Designing a nanobody against a bacterial ArsR-type protein

The surface covered by this nanobody was a mostly helical patch on a bacterial ArsR-type helix-turn-helix protein, where leucine and phenylalanine side chains lay among glutamates, arginines and glutamines. All structures and binding outcomes here were computed by a model, and none was measured.

The target sequence: MNENQIETALIKLFGSTSRARILLFLFQNPQQSYYQREIMFEAGLSLQAAQRELKNLCVLGIIQKQETKSRVYYHINQTSPYYEPLKQISQVVEMDHDSGK

The starting nanobody: QVQLQESGGGLVMTGGSLRLSCAVSGRTSSLKAVAWFRQAPGKEREFVSGMGLLFGTTYSADSVKDRFTISRDKTKNTVYLQMNSLKPEDTAVYYCAAAVKAGLVLEGRASDFDYWGQGTQVTVSS

Predicted starting complex, target first:
Amino acid sequence: MNENQIETALIKLFGSTSRARILLFLFQNPQQSYYQREIMFEAGLSLQAAQRELKNLCVLGIIQKQETKSRVYYHINQTSPYYEPLKQISQVVEMDHDSGK
Amino acid sequence: QVQLQESGGGLVMTGGSLRLSCAVSGRTSSLKAVAWFRQAPGKEREFVSGMGLLFGTTYSADSVKDRFTISRDKTKNTVYLQMNSLKPEDTAVYYCAAAVKAGLVLEGRASDFDYWGQGTQVTVSS
């Protein structure tokens, strides 16, 4: 399953484009922190959609917010009980990618 | 490890169009972003247009955003820059660049990109 097919499946599974895209993006580099605007750009989200979903993911303990005086960062909480299941879900890819289309 | 090869440059009249290609080869699975930069004689390299590779989200410099479009063909590992309504000030060497870290396209800094092609000349004549 290529990345577009995985994205579509996760959107249907979660019922949220915002949630699926944020999770797929963050699990590319699980140890990396990102500014909100980087997440918004990569996931193609409005400010309101990004803020709502990032808040929800923080409440669930799936991601953590880190604040400095001038900056707000987000990263995956690797101690979450959801970390390994979500990592596996985001990595559902067919091993034998013939010509992808 | 990653190689970028530009093609499609040349001489074109003002108002004309060109499509640049960037063939990407090697260990491409690590790449998170690709961008086009350009450098006119005596000037610093400047950002033109870029794409985040996960979802294909694009960002272009204000000076070109209504005229240039970045796109890709995943099956050919090729990135394109469609340049329309070309002006003499678009004359430059155009470079394809790629990065292993996501989120860098909005910053538009050449120093954030890890791999570079050799460049292709675009000349727009009046």

Residues are numbered sequentially along each chain, without an antibody numbering scheme. At the start, the binder's CDR2 loop covered target Leu24, Phe25 and Phe41, while CDR3 reached Phe25, Phe41 and Glu42. Each variant was made from the best design so far and compared with it.

The first variant put proline in place of Phe55 in CDR2 and serine in place of Leu106 in CDR3. One would have expected it to bind far more weakly than the starting design. Phe55 had nestled among target Glu7, Arg21, Leu24 and Ala43, and Leu106 had leaned on Phe41. Both changes removed hydrophobic bulk, and the model could not place the binder reliably.

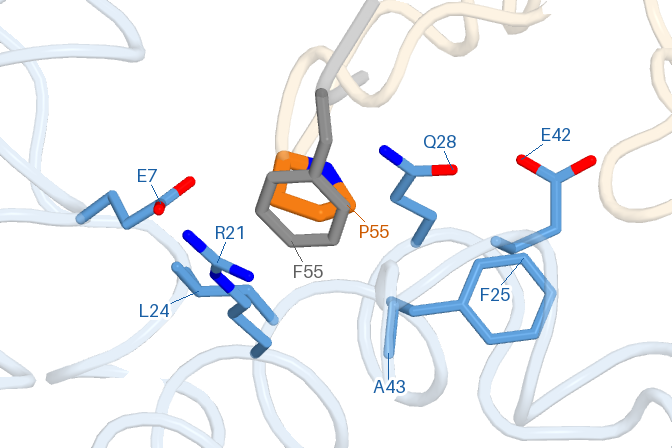
Proline replacing Phe55 near target Glu7, Arg21, Leu24 and Ala43, with the old side chain gray, the new one orange and target residues blue. Here and below, any dashes link polar atoms that lie close in one sampled model; only those that persist from model to model count as bonds in the text.

With glutamate in place of Phe55 and asparagine in place of Lys101 in CDR3, predicted binding fell steeply. No dependable complex emerged. An acid would probably sit poorly beside target Leu24 and Glu7, but Lys101, which had touched target Gln32, changed too.

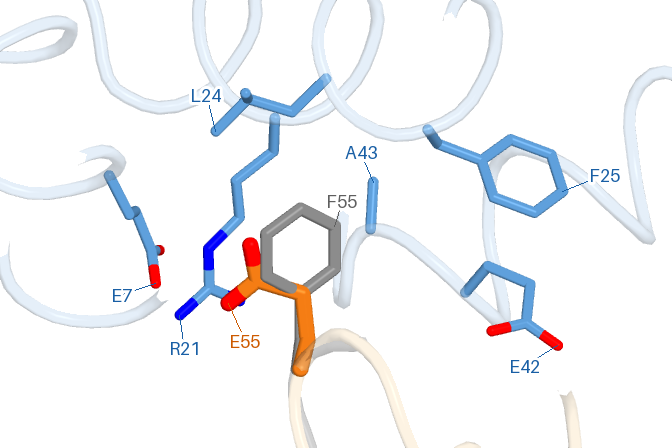
Glutamate replacing Phe55 near target Glu7, Arg21 and Leu24, with the variant laid onto the earlier design's pose.

Carrying aspartate in place of Gly103 in CDR3, the nanobody was probably a much weaker binder. The glycine's backbone had hydrogen-bonded to target Glu42, whereas the variant's position was uncertain. Aspartate likely brought both crowding and repulsion to a spot near target Glu38 and Glu42.

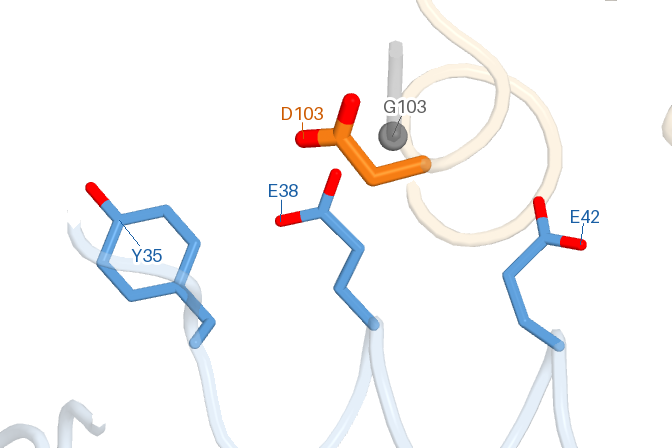
Aspartate replacing Gly103 beside target Tyr35, Glu38 and Glu42.

Isoleucine in place of Val105 in CDR3 was expected to give tighter binding. Valine had met target Phe41, and isoleucine, one carbon larger, reached Glu42 as well, presumably filling the space better. Binder Thr57 also settled against Glu42, and Ala102 gained a backbone hydrogen bond to target Gln32. This became the best design so far.

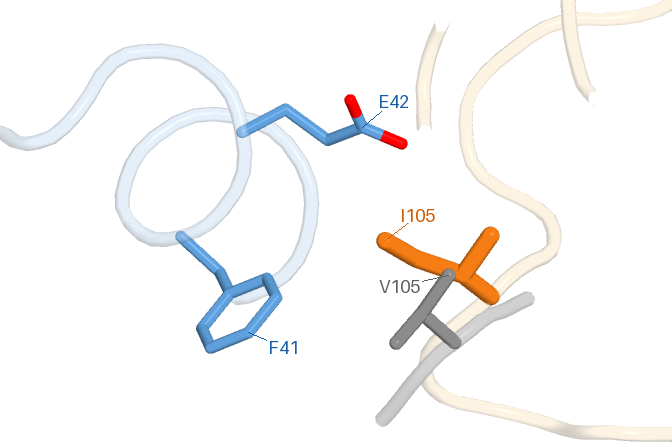
Isoleucine replacing Val105 beside target Phe41 and Glu42.

With serine in place of Thr57 in CDR2, modelled binding fell. Like threonine, serine touched target Phe41 and Glu42 and hydrogen-bonded to the Glu42 backbone, and it added a bond to the Phe41 backbone. These contacts did not explain the decline.

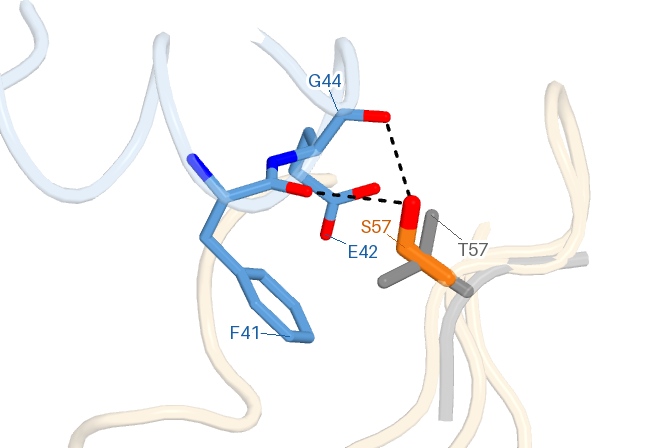
Serine replacing Thr57 near target Phe41, Glu42 and Gly44.

Given glycine in place of Thr57 and methionine in place of Ala102 in CDR3, the nanobody was probably a far weaker binder. The model found no convincing fit. Glycine lacked the hydroxyl that could bond to the target backbone, and methionine may have been too long for the alanine's niche by target Phe25 and Gln28.

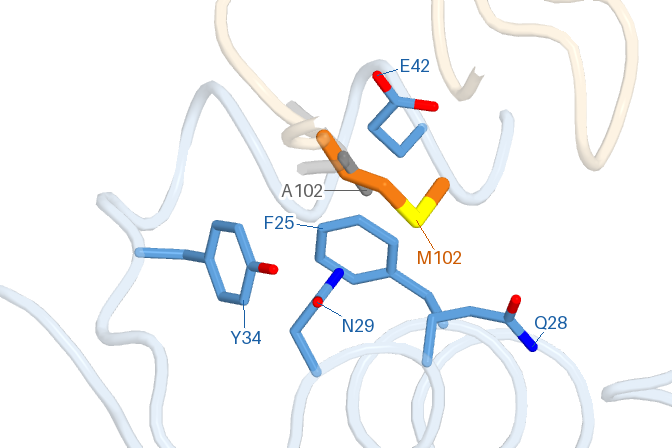
Methionine replacing Ala102 among target Phe25, Gln28, Asn29 and Tyr34.

One would have expected glutamate in place of Lys101 to weaken binding greatly. The lysine had only grazed target Asn29 and Gln32, yet the variant had no reliable placement. So light a contact hardly explained this, though a negative charge may have been unwelcome near the target's glutamates.

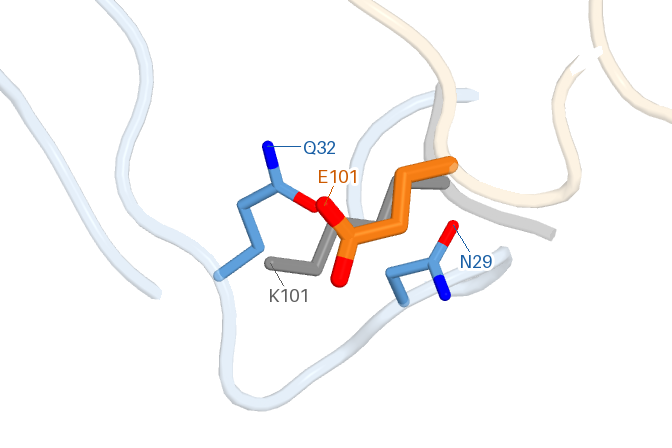
Glutamate replacing Lys101 near target Asn29 and Gln32.

With glutamine in place of Leu54 in CDR2, computed binding dropped sharply. Leucine had rested against target Leu24, Phe25 and Gln28. Glutamine hydrogen-bonded to Gln28 and the Leu24 backbone but gave up the hydrophobic packing, and binder Ala102 lost a backbone bond to target Asn29. The new bonds apparently could not pay for uncovering a greasy patch.

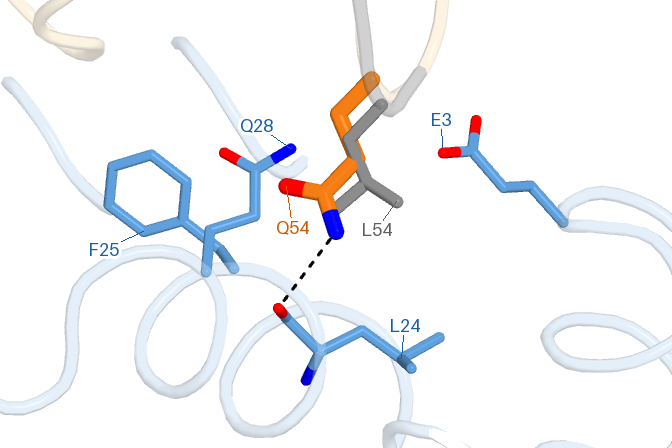
Glutamine replacing Leu54 beside target Leu24, Phe25 and Gln28.

Carrying alanine in place of Gly52 in CDR2 and glycine in place of Asp112 in CDR3, the nanobody was probably a stronger binder. Gly52 had only brushed target Glu42, whereas alanine set a methyl against Phe41. Binder Thr57 moved its hydrogen bond from the Glu42 backbone to that of Phe41. Position 112 had no lasting target contact either way, though removing an acid could have mattered from a distance. Both changes were carried forward, their contributions unseparated.

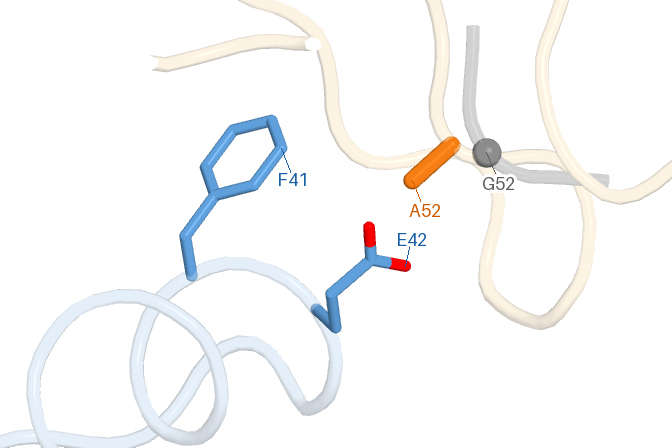
Alanine replacing Gly52 beside target Phe41 and Glu42.

Isoleucine in place of Gly103 and aspartate in place of Ile105 were expected to weaken binding severely. The model could not settle on a complex. One change added bulk where the binder's backbone had met target Glu42, and the other put a charge where a hydrocarbon had covered Phe41.

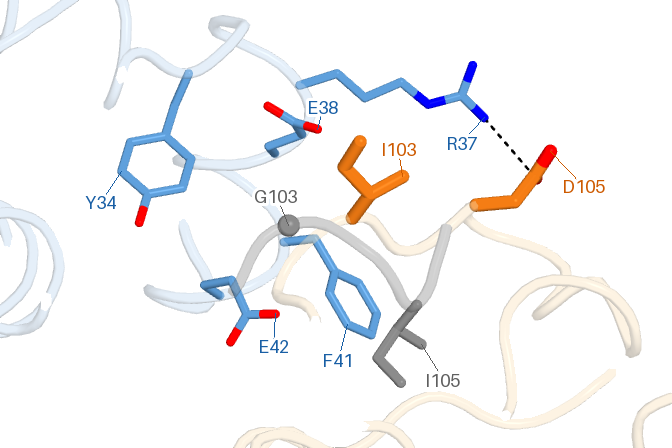
Isoleucine replacing Gly103 and aspartate replacing Ile105 near target Glu38, Phe41 and Glu42.

With serine in place of Thr57 and leucine in place of Val100 in CDR3, predicted binding rose. Serine kept threonine's contact with target Phe41 and its bond to that residue's backbone. Leucine just reached target Asn29, where valine had made no regular contact. Serine alone had been unfavorable earlier, so the leucine or the altered surroundings may have made the difference. This became the best design so far.

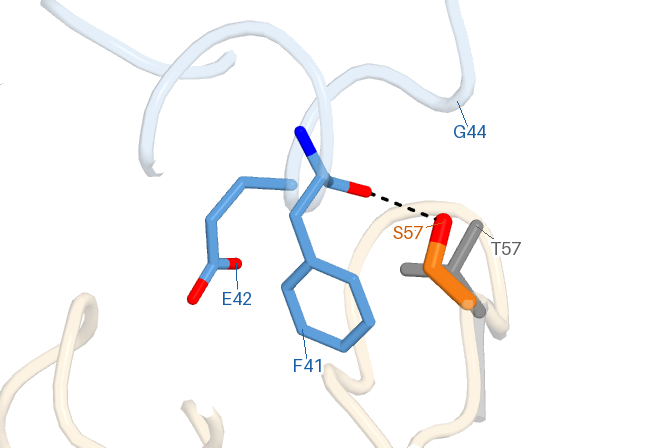
Serine replacing Thr57 near target Phe41, Glu42 and Gly44.

Bearing isoleucine in place of Leu31 in CDR1 and valine in place of Gly103, the nanobody was probably a weaker binder. Neither residue at position 31 engaged the target consistently. Valine met target Glu38 but lost the backbone bond to Glu42, and binder Lys32, Leu54 and Phe55 slipped off Gln28, Leu24 and Ala43, respectively.

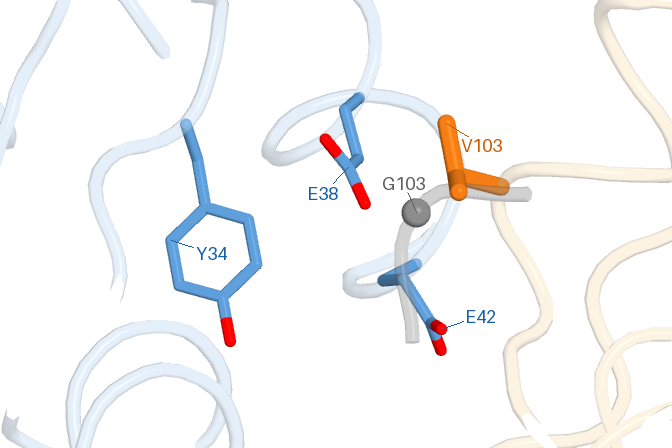
Valine replacing Gly103 near target Tyr34, Glu38 and Glu42.

Valine in place of Gly103, on its own, was also expected to weaken binding. It again traded the bond to target Glu42 for contact with Glu38, while binder Lys32, Leu54 and Ala102 lost their hold on Gln28, Leu24 and Phe25, respectively. A side chain here seemed enough to nudge the wider interface out of position.

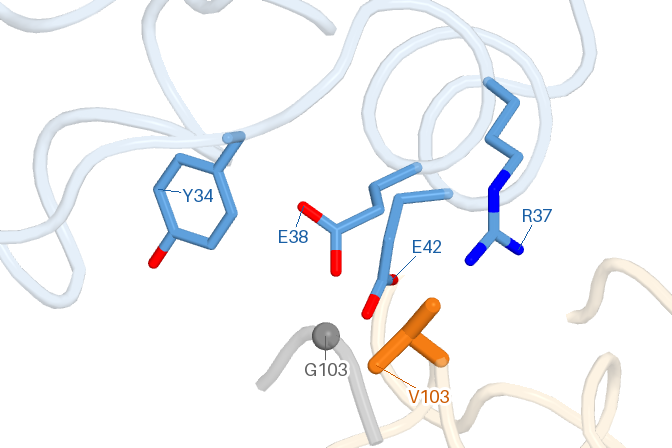
Valine replacing Gly103 near target Arg37, Glu38 and Glu42.

With lysine in place of Ala52 and tryptophan in place of Phe55, modelled binding plunged. No trustworthy arrangement was found. Lysine put a long, charged chain where a methyl had met target Phe41, and tryptophan may have outgrown the space between Arg21, Leu24 and Ala43.

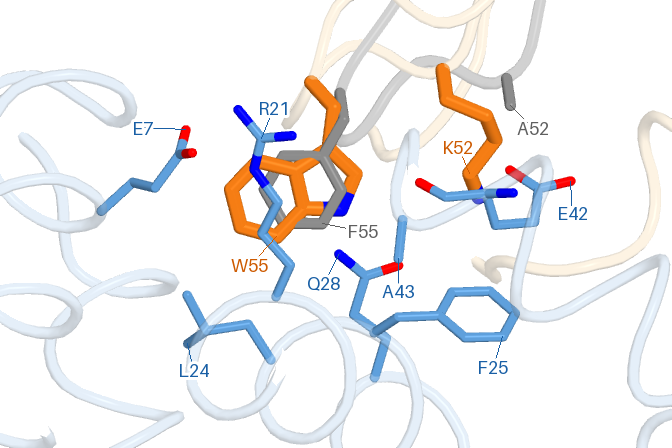
Tryptophan replacing Phe55 and lysine replacing Ala52, with target Arg21, Leu24, Glu42 and Ala43.

Carrying arginine in place of Lys101 and glycine in place of Ala102, the nanobody probably bound about as well as the best design so far. Arginine kept the positive charge and, like lysine, only skimmed target Asn29. Glycine traded alanine's contact with Phe25 for faint touches on it and nearby residues. Neither change was kept.

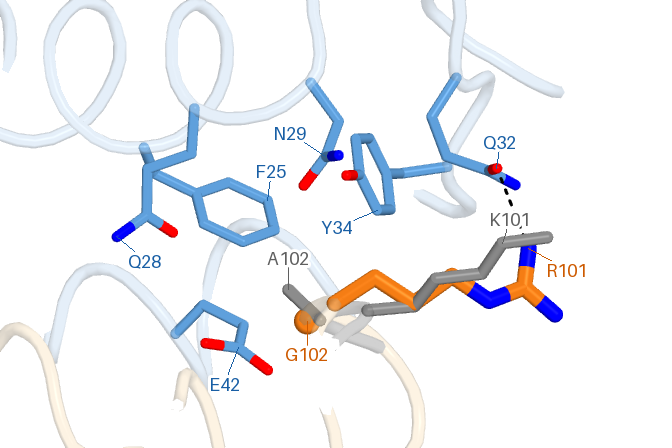
Glycine replacing Ala102 and arginine replacing Lys101 near target Phe25, Asn29 and Gln32.

One would have expected leucine in place of Phe55 and tryptophan in place of Ser57 to give far weaker binding. The binder's placement became uncertain. Leucine stayed hydrophobic but lacked the flat ring that had reached from target Glu7 to Ala43, while tryptophan swapped a small hydroxyl at the Phe41 backbone for considerable bulk.

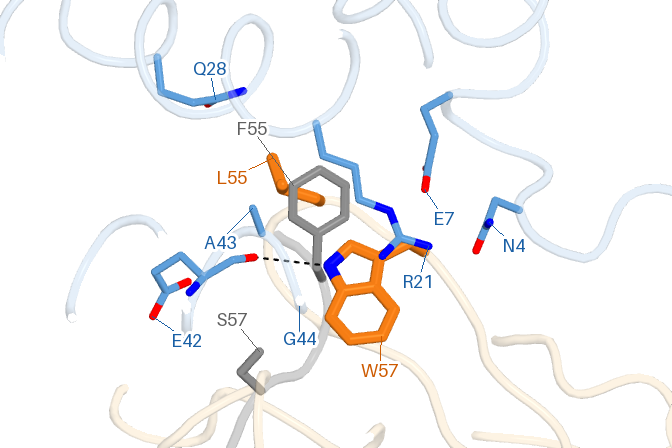
Leucine replacing Phe55 and tryptophan replacing Ser57 near target Glu7, Arg21, Ala43 and Gly44.

With tyrosine in place of Gly103 and proline in place of Ile105, computed binding fell a long way. Tyrosine lost the backbone bond to target Glu42 and made only glancing contact with it and Phe41. Proline still met Phe41, though its rigid ring may have distorted the loop.

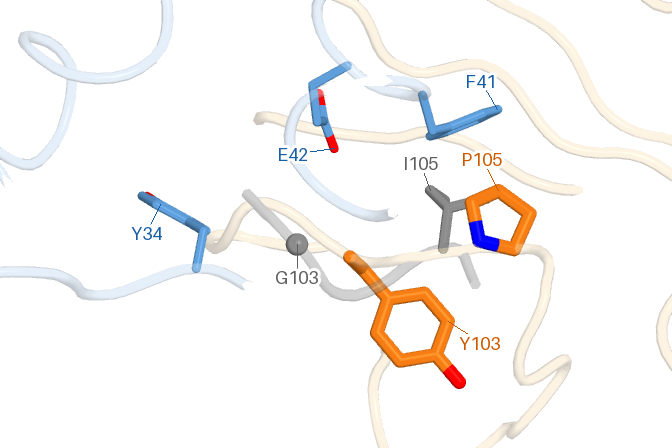
Tyrosine replacing Gly103 and proline replacing Ile105 near target Tyr34, Phe41 and Glu42.

Given glutamate in place of Phe55 and aspartate in place of Ser57, the nanobody was probably a much weaker binder. The model offered no credible complex. The ring against target Leu24 was gone, and the new acids would likely have faced repulsion from Glu7 and Glu42.

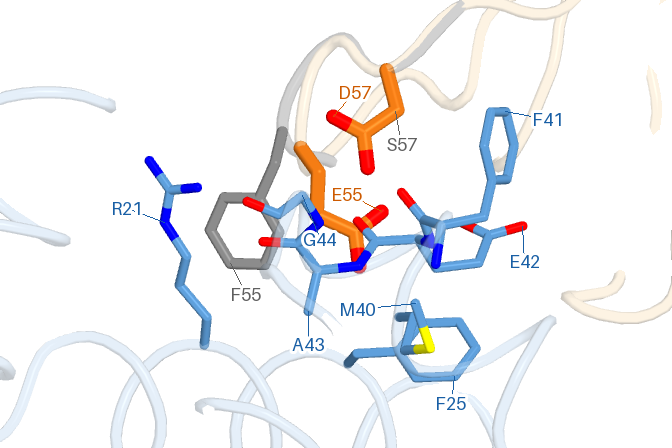
Glutamate replacing Phe55 and aspartate replacing Ser57 near target Arg21, Phe41 and Glu42, with the variant laid onto the earlier design's pose.

Tyrosine in place of Lys32 in CDR1 and phenylalanine in place of Ile105 were expected to weaken binding. Tyrosine kept the contact with target Gln28 and added a hydrogen bond to its backbone. Phenylalanine still met Phe41, but binder Leu106 lost contact with target Arg37, perhaps displaced by the larger neighbor.

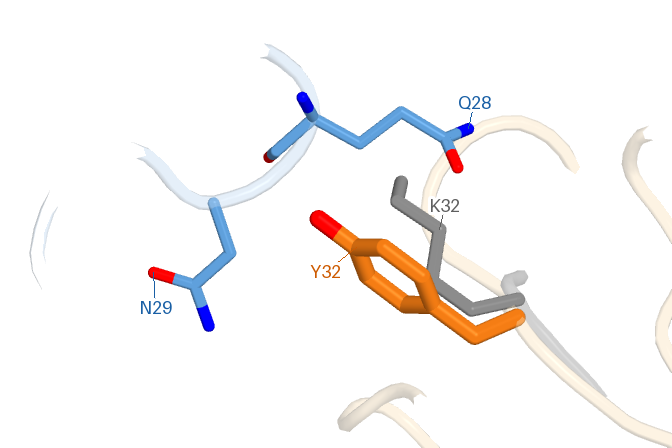
Tyrosine replacing Lys32 beside target Gln28 and Asn29.

The best design overall carried five changes, Ala52, Ser57, Leu100, Ile105 and Gly112. It was predicted to bind far better than the starting nanobody, although the model was only moderately confident in its interface.

The final sequence: QVQLQESGGGLVMTGGSLRLSCAVSGRTSSLKAVAWFRQAPGKEREFVSGMALLFGSTYSADSVKDRFTISRDKTKNTVYLQMNSLKPEDTAVYYCAAALKAGLILEGRASGFDYWGQGTQVTVSS

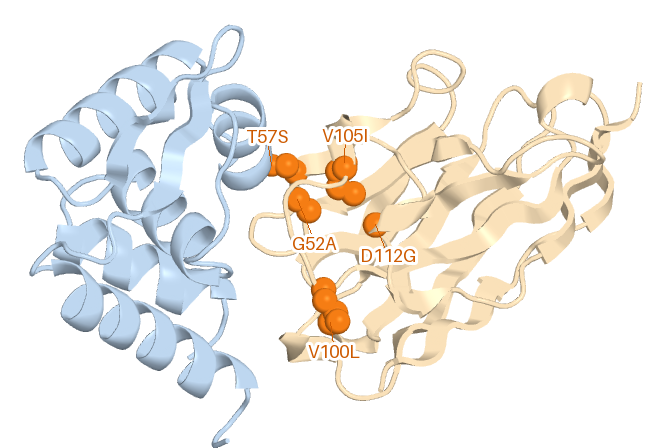
The final complex, with the target pale blue, the binder pale orange and side chains that differ from the start as orange spheres.

Against this target, the predictions favor surrounding its Phe41 with close-fitting, largely hydrophobic side chains: the binder's Ala52, Tyr59, Ile105 and Leu106. They favor leucine at binder position 54 over target Leu24 and Phe25, and keeping Phe55 against Arg21, Leu24 and Ala43, though Phe55 was never changed alone. Glycine suited position 103, letting the backbone bond to target Glu42, while a small hydroxyl suited 57 and a small residue suited 102. Binder Lys32 against target Gln28, and a salt bridge from framework Lys74 to target Glu3, completed the modelled interface.

The predictions argue against bulk at the binder's small positions, and against trading hydrophobic contact for extra hydrogen bonds. They also disfavor new acids in the binding loops, since every variant that added one was computed to bind far more weakly.